# A nanobody against SUMO1, one step at a time

The surface this nanobody covers on small ubiquitin-related modifier 1 (SUMO1) is mostly loop, bordered by a strand and a helix. Acidic side chains lie there beside a tyrosine and a leucine.

Target sequence: MSETPADNHNGEQEQQQENKDQDQPQSLQLKVKNAEGKEVMFKLKRGTPLRKLMDAYCTREGLPSDGVRFLYDGERINRDSTPQELDMQDQDEIDALVEQTGGCGLF

Starting binder sequence: QLQLVESGGGLVQAGGSMRLSCAASHSFRRRYVGWHRQAPGKQRELVAAIEGGKTSYDDSVKGRFTISRDNTKNTVYLQMNSLKVEDTAVYYCARERFSIPGAFYWGQGTQVTVSS

Predicted starting complex, target first:
Amino acid sequence: MSETPADNHNGEQEQQQENKDQDQPQSLQLKVKNAEGKEVMFKLKRGTPLRKLMDAYCTREGLPSDGVRFLYDGERINRDSTPQELDMQDQDEIDALVEQTGGCGLF
Amino acid sequence: QLQLVESGGGLVQAGGSMRLSCAASHSFRRRYVGWHRQAPGKQRELVAAIEGGKTSYDDSVKGRFTISRDNTKNTVYLQMNSLKVEDTAVYYCARERFSIPGAFYWGQGTQVTVSS
Repeated sequence: MSETPADNHNGEQEQQQENKDQDQPQSLQLKVKNAEGKEVMFKLKRGTPLRKLMDAYCTREGLPSDGVRFLYDGERINRDSTPQELDMQDQDEIDALVEQTGGCGLF
Repeated sequence: QLQLVESGGGLVQAGGSMRLSCAASHSFRRRYVGWHRQAPGKQRELVAAIEGGKTSYDDSVKGRFTISRDNTKNTVYLQMNSLKVEDTAVYYCARERFSIPGAFYWGQGTQVTVSS
């Protein structure tokens, strides 16, 4: 976000850009919310695969690891996706939906 | 699961105006959202798109149509002015998926009919 100086100077300004590019927090907190509105907070690094959050949530809630669908902005999250790749912001919500027999969900 | 619902279509006289709405069950954020249209017997074509703060338009509608986003209402709009009979089509809202680049969530469409 803080790109005020050399914002679009992509090529030769690498040496100068190093001091400017690292203003995002390395960690963020995400809320995992179930269908009943219960929220569980997780803190993780922006480069950490979301499977770590998904697995921790399932363990905490006593659910099988393949029994919960995790959605961000209504779209299912791949287990290997990271908060950085999805441009997640601090305090963003992830929906945790218990899987139904039959698998298709609401698509 | 993301749901998109278009509304605001109907019958309008040539030269008239109409605003379409695409209401989403979840935030669009700054993601790519396109309005597409499909006339009978033709392929679906992109009409307007918004991504972040940038907008783009097909040449056939530039200066007449305006796409906008209101994230407080989870809604993207298409303001259509100076409508022509050739704008008659089913209009679809599409949000690009983050999990499969180039793939989209689509609404069901809303019919726009421009009479002379």

All structures and outcomes here come from computation, with nothing measured in an assay. Numbering is sequential along each chain and follows no antibody scheme.

The site centres on target Tyr72, Asp73, Gly74 and Glu75, with Leu86 and Asp92 nearby. The binder meets it with its CDR1 and CDR3 loops and framework Leu2. Each step makes its swaps in the running best, initially the starting binder.

## Step 1: Arg97→Ser and Ser99→Ala

Once Arg97→Ser and Ser99→Ala are made in CDR3, binding is expected to increase relative to the starting design. Binder Arg97 rests against target Glu75, whereas the small serine hydrogen-bonds to it. Binder Ala99 gives up a side-chain hydrogen bond to that glutamate but keeps the backbone one. Serine may fit position 97 better, although neither swap is tested alone. Both are carried forward.

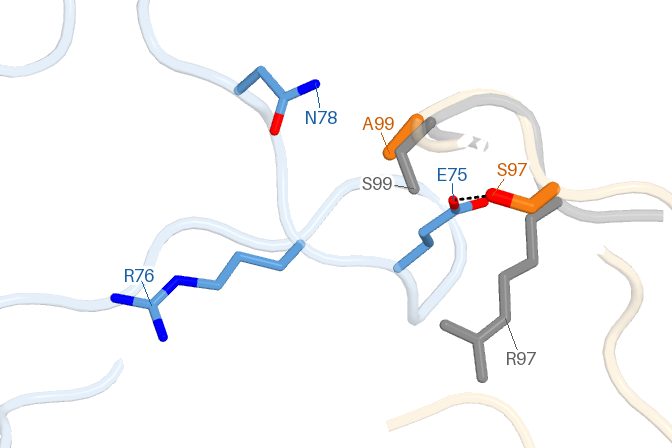
Arg97→Ser and Ser99→Ala beside target Glu75, Arg76 and Asn78, with old side chains gray, new ones orange and target residues blue. Here and below, any dashes link polar atoms that lie close in one sampled model; the discussion ignores those that don't recur across predictions.

## Step 2: His26→Gly and Ser97→Pro

With His26→Gly and Ser97→Pro, the binder likely ranks far below the running best. In CDR1, glycine removes the ring of a residue that lies against target Asp73 and Gly74. In CDR3, proline removes the hydroxyl bonded to target Glu75 and restricts the backbone. The variant cannot be placed reliably on the target, and either swap could be responsible. Neither is kept.

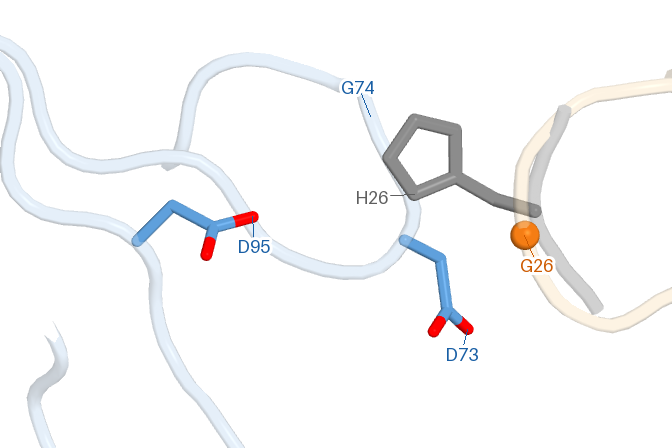
His26→Gly near target Asp73 and Gly74, with the variant laid onto the earlier design's pose.

## Step 3: Ser97→Gln

If Ser97→Gln were made, binding would probably be compromised. Glutamine touches target Glu75 without forming serine's hydrogen bond, and binder Arg31 loses its packing against target Asp73. Glutamine can donate hydrogen bonds too, so the likely problem is its length, which may put the donor out of position. Serine stays.

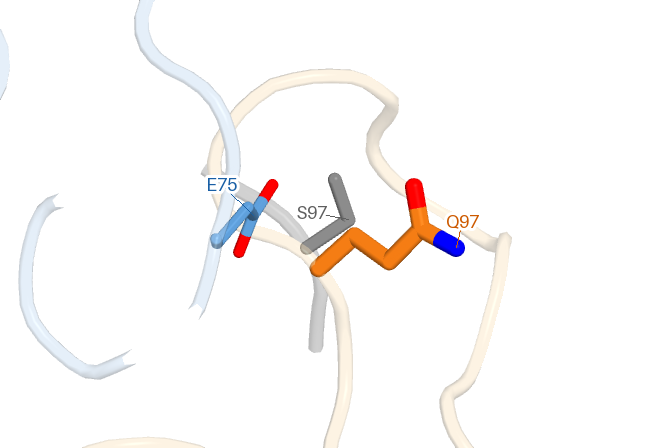
Ser97→Gln beside target Glu75.

## Step 4: Ser97→Gly and Tyr105→Val

Once Ser97→Gly and Tyr105→Val are introduced, binding is expected to fall far below that of the running best. Both original CDR3 residues meet target Glu75, serine through a hydrogen bond and tyrosine through packing. Losing the hydroxyl and the broad ring together plausibly leaves that glutamate poorly held, but the modelled complex is too uncertain to show this. The pair is dropped.

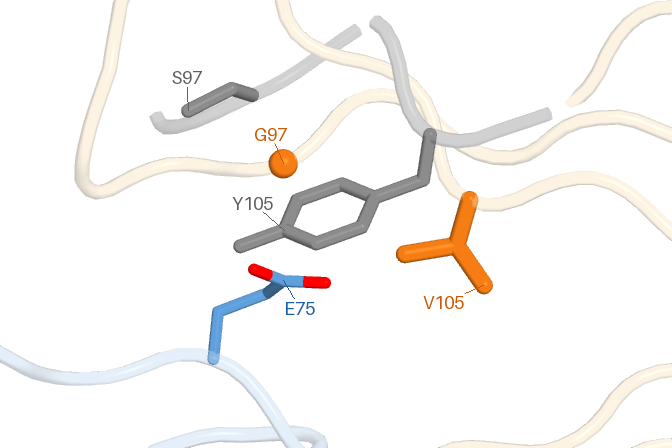
Ser97→Gly and Tyr105→Val around target Glu75.

## Step 5: Tyr105→Phe

With Tyr105→Phe, the binder likely ranks above the running best. Either ring lies against target Glu75, so the contacts do not explain the gain. Since phenylalanine is tyrosine without its hydroxyl, the ring alone appears sufficient here. Phe105 joins the running best.

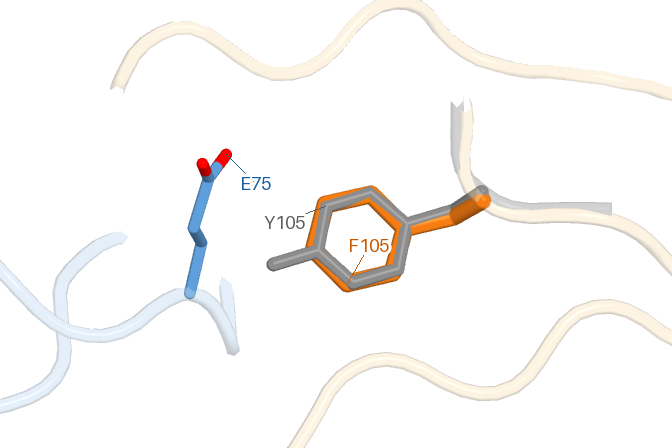
Tyr105→Phe next to target Glu75.

## Step 6: Arg31→Tyr

If Arg31→Tyr were made in CDR1, binding would probably be severely compromised. Arginine presses against target Asp73 and forms a salt bridge with it. Tyrosine preserves the packing but offers a neutral hydrogen bond instead. This suggests that the positive charge matters beyond simply reaching the aspartate. The binder keeps Arg31.

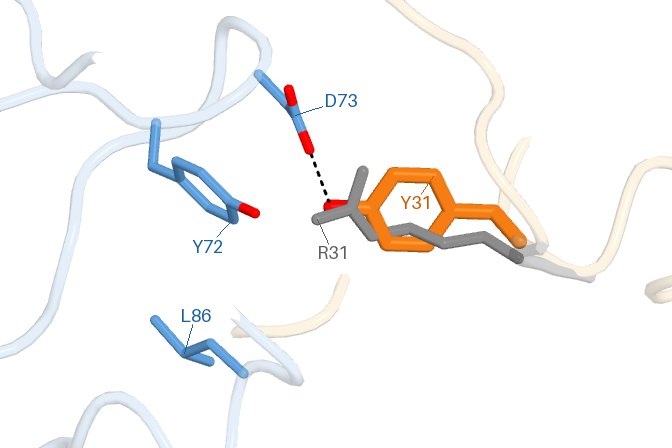
Arg31→Tyr with target Tyr72, Asp73 and Leu86.

## Step 7: Arg31→His and Arg95→Asn

Once Arg31→His and Arg95→Asn are combined, binding is expected to decrease sharply. The binder loses the arginines that form salt bridges from CDR1 to target Asp73 and from CDR3 to target Glu75. No dependable pose emerges, but shorter, largely uncharged side chains presumably cannot replace those pairings. Both arginines stay.

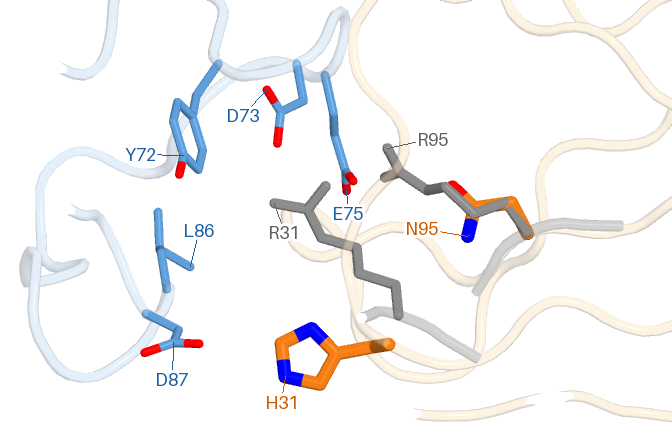
Arg31→His and Arg95→Asn laid onto the earlier design's pose, near target Tyr72, Asp73, Glu75 and Leu86.

## Step 8: His26→Ser and Arg29→Tyr

With His26→Ser and Arg29→Tyr in CDR1, the binder likely ranks far below the running best. Binder Arg29 lies against target Tyr72 and Asp73 and forms salt bridges with Asp73 and Asp92, which neutral tyrosine cannot do. Serine meanwhile offers less surface than histidine to target Asp73 and Gly74. The variant's placement is uncertain and the two effects cannot be separated. Both swaps are discarded.

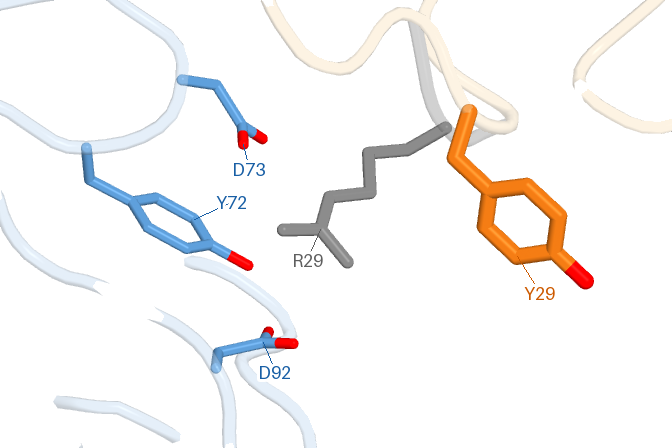
Arg29→Tyr laid onto the earlier design's pose, beside target Tyr72, Asp73 and Asp92.

## Step 9: Arg29→Asn and Ser97→Asn

If Arg29→Asn and Ser97→Asn were made, binding would probably suffer greatly. The first swap removes the charge paired with target Asp73 and Asp92. The second replaces the hydroxyl bonded to target Glu75 with a bulkier amide, echoing step 3. Both may contribute, though there is no trustworthy pose to inspect. The running best is unchanged.

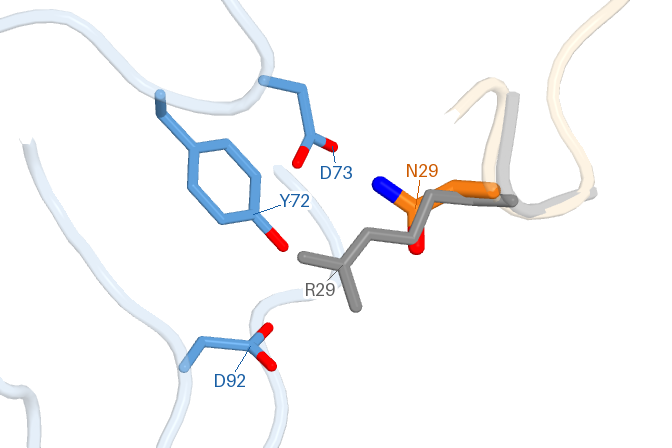
Arg29→Asn near target Tyr72, Asp73 and Asp92, with the variant overlaid on the earlier design's pose.

## Step 10: Phe98→Tyr

Once Phe98→Tyr is made in CDR3, binding is expected to drop steeply. Binder Phe98 nestles against target Tyr72, Glu75 and Leu86, and its backbone hydrogen-bonds to Glu75. The variant has no reliable pose, but an added hydroxyl might crowd this partly hydrophobic spot or be buried without a partner. Phenylalanine stays.

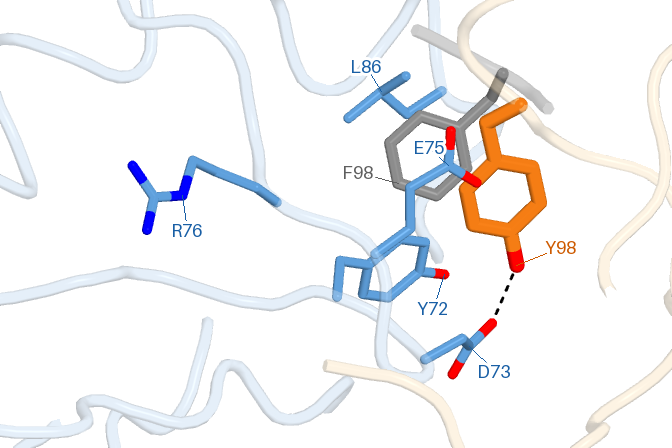
Phe98→Tyr among target Tyr72, Asp73, Glu75, Arg76 and Leu86.

## Step 11: Arg95→Tyr

With Arg95→Tyr, the binder likely ranks far below the running best. A neutral, rigid ring replaces the flexible side chain that forms a salt bridge with target Glu75. The new contacts cannot be assigned with confidence, so lost charge is a reasonable explanation, though poor fit may add to it. The binder retains Arg95.

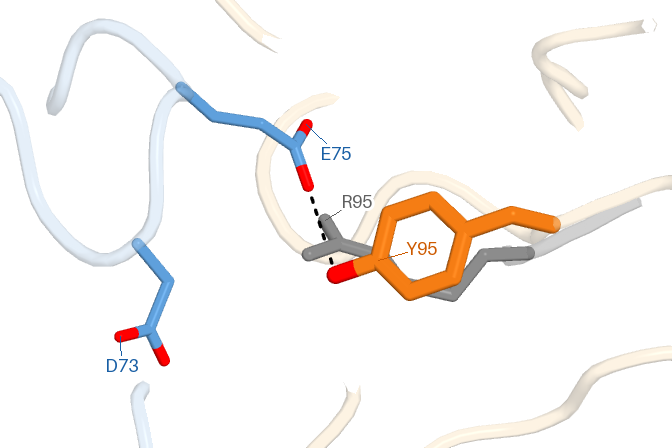
Arg95→Tyr beside target Asp73 and Glu75.

## Step 12: Arg29→Gln

If Arg29→Gln were made, binding would probably be much weaker. Glutamine touches and hydrogen-bonds to target Asp73, but the salt bridges to Asp73 and Asp92 disappear, as does the packing against Tyr72.

The binder also shifts. Its Arg31 stops packing against target Asp73 and bonds to the backbone of target Leu86, while its Ala99 settles against target Glu75. These new contacts apparently cannot make up for the lost charge, and the swap is dropped.

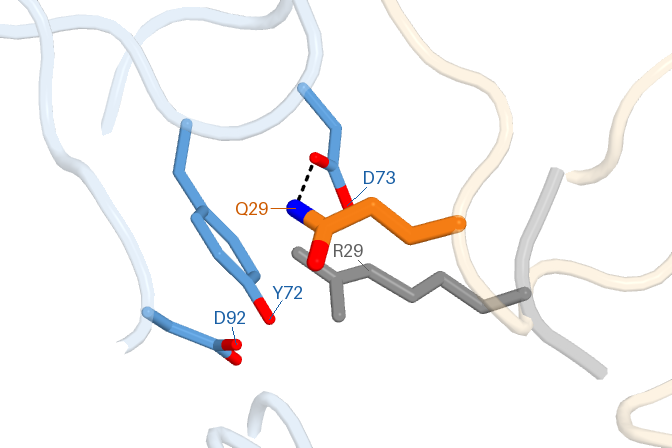
Arg29→Gln with target Tyr72, Asp73 and Asp92.

## Step 13: Arg29→His

Once Arg29→His is introduced, binding is expected to decrease greatly. Histidine keeps contact with target Tyr72 and hydrogen-bonds to Asp73, but forms no salt bridge. The pose moves again, with binder Arg31 making the same exchange as in step 12. Every replacement tried at position 29 lacks arginine's reach and dependable charge, which points to those as the useful properties. Arginine stays.

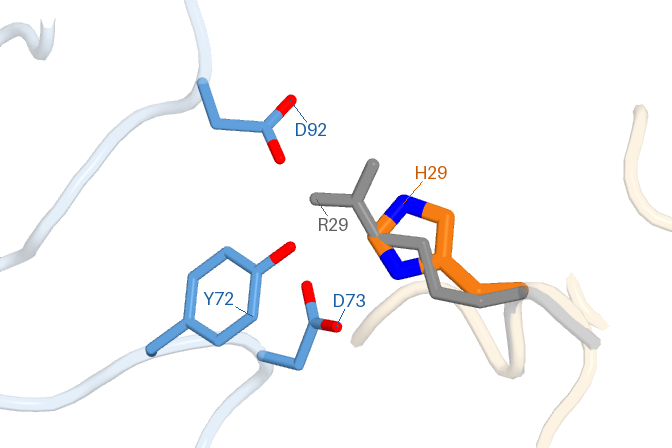
Arg29→His with target Tyr72, Asp73 and Asp92.

## Step 14: Ser27→Arg and Ala99→Ser

With Ser27→Arg and Ala99→Ser, the binder likely ranks above the running best. Position 27 in CDR1 only grazes target Asp73 with either residue. At binder position 99, serine keeps alanine's backbone hydrogen bond to target Glu75 and adds one to Asn78, while its hydroxyl bonds to Glu75 and the backbone of Arg76.

That network is a tempting explanation, but extra positive charge near an acidic surface could also help, so neither swap takes sole credit. Both are carried forward.

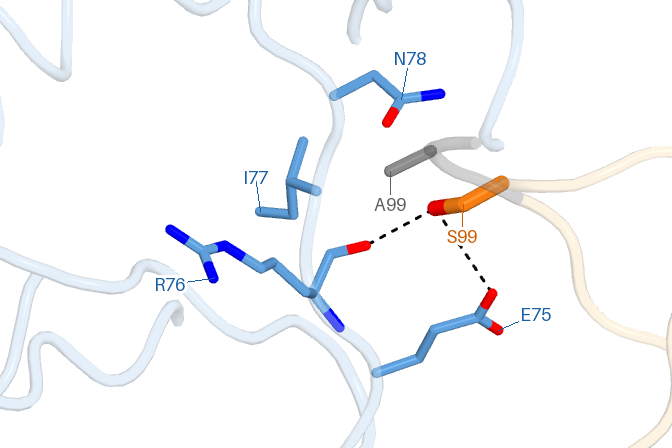
Ala99→Ser alongside target Glu75, Arg76, Ile77 and Asn78.

## Step 15: Ser99→Leu

If Ser99→Leu were made, binding would probably be badly compromised. Leucine merely leans on target Glu75, losing the hydrogen bonds to Glu75, Arg76 and Asn78, although binder Arg95 gains one to the backbone of target Asp73. Even alanine preserves a backbone bond here, so leucine's bulk may hold the loops apart. The swap is not kept.

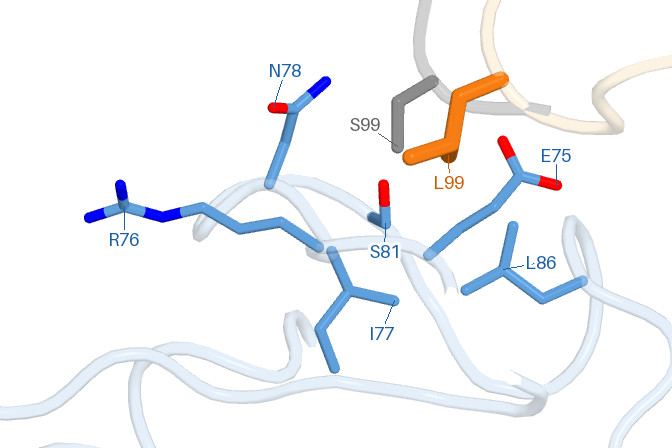
Ser99→Leu near target Glu75, Arg76, Ile77, Asn78, Ser81 and Leu86.

## Step 16: Arg27→Pro and Phe105→Glu

Once Arg27→Pro and Phe105→Glu are combined, binding is expected to fall far short of the running best. Glutamate puts a negative charge where a ring lay against target Glu75, inviting repulsion. Proline replaces a residue that only brushes target Asp73, but it could distort CDR1. Without a credible pose, both explanations remain inferences. Neither swap is kept.

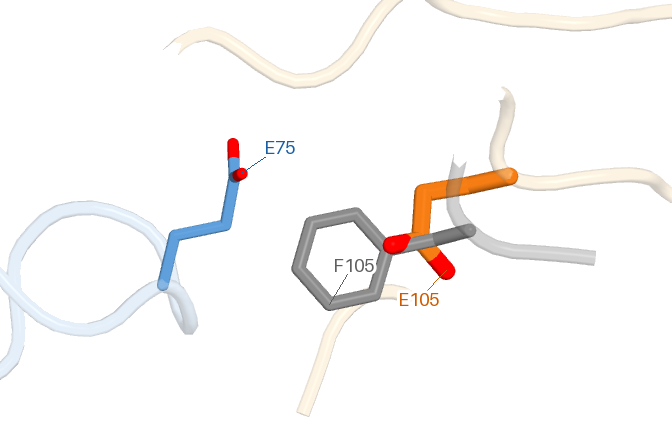
Phe105→Glu beside target Glu75.

## Step 17: Arg31→Ile and Phe98→His

With Arg31→Ile and Phe98→His, the binder likely ranks far below the running best. Isoleucine loses the salt bridge to target Asp73 and makes no lasting contact. Histidine retains phenylalanine's contacts and adds a hydrogen bond to the backbone of target Tyr72.

Around target Asp73, binder Arg27 gains a salt bridge, Arg95 bonds to the target backbone and Arg29 loses its packing. The added contacts seem not to offset the missing arginine, the more polar ring, or both. The pair is set aside.

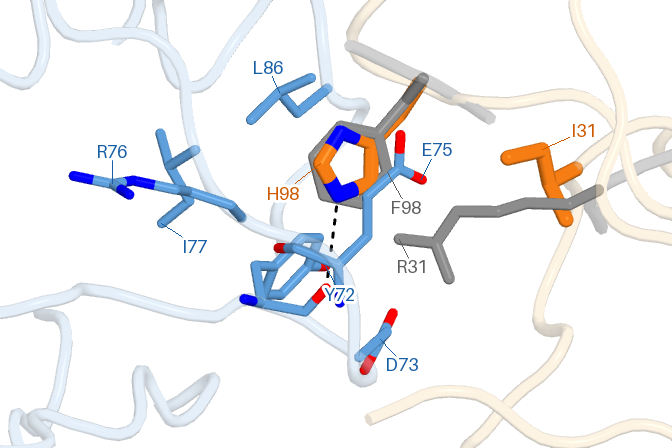
Arg31→Ile and Phe98→His with target Tyr72, Asp73, Glu75 and Leu86.

## Step 18: His26→Gly and Phe105→Tyr

If His26→Gly and Phe105→Tyr were made, binding would probably be greatly weakened. Glycine scarcely reaches target Asp73 and Gly74, where histidine sat closely, while tyrosine still lies against target Glu75. Binder Ser99 loses its bonds to target Arg76 and Asn78, although binder Arg27 and Arg95 gain contacts with target Asp73. Reversing step 5 probably explains part of the drop, and losing histidine may add to it. Neither swap is kept.

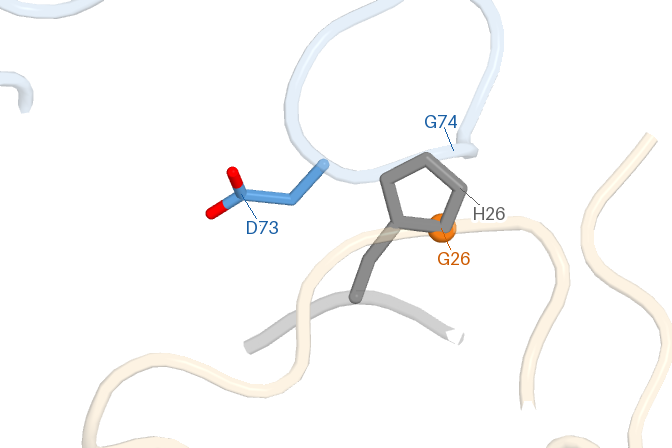
His26→Gly next to target Asp73 and Gly74.

## The overall best and what this target wants

The overall best is the design from step 14, which is predicted to bind far better than the start and has a confidently modelled interface. It carries Ser27→Arg, Arg97→Ser and Tyr105→Phe, with position 99 back at its original serine.

Final binder sequence: QLQLVESGGGLVQAGGSMRLSCAASHRFRRRYVGWHRQAPGKQRELVAAIEGGKTSYDDSVKGRFTISRDNTKNTVYLQMNSLKVEDTAVYYCARESFSIPGAFFWGQGTQVTVSS

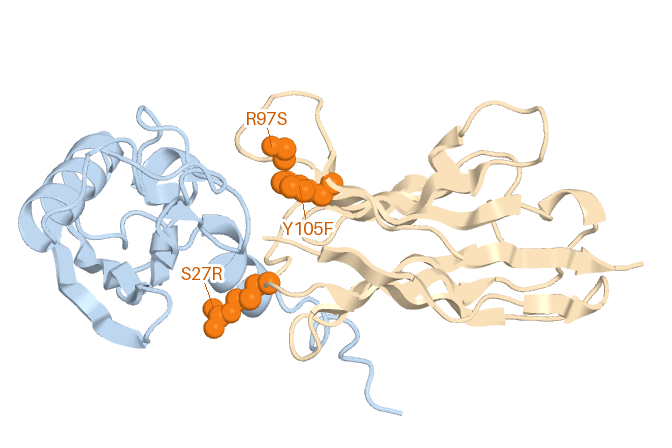
The whole final complex, with the target pale blue, the binder pale orange and side chains that differ from the start as orange spheres.

The predictions favor long, positively charged side chains facing the target's acids: binder Arg29 for target Asp73 and Asp92, binder Arg31 for target Asp73, and binder Arg95 for target Glu75. They also favor phenylalanine at binder position 98, against target Tyr72, Glu75 and Leu86, and at position 105, against target Glu75.

Small hydrogen-bonding side chains appear to suit binder positions 97 and 99, where both serines engage target Glu75 and the second also reaches Arg76 and Asn78. Binder His26 seems worth keeping and Arg27 is accommodated, although neither is changed alone. Binder Leu2 makes backbone and packing contacts with target Gly74 but is never varied.

The predictions argue against neutral replacements at binder positions 29, 31 and 95, an added ring hydroxyl at 98 or 105, and bulk at 97 or 99. Glycine or proline at the loop positions tried, and an acid at 105, also look unfavorable, though that evidence comes only from paired swaps.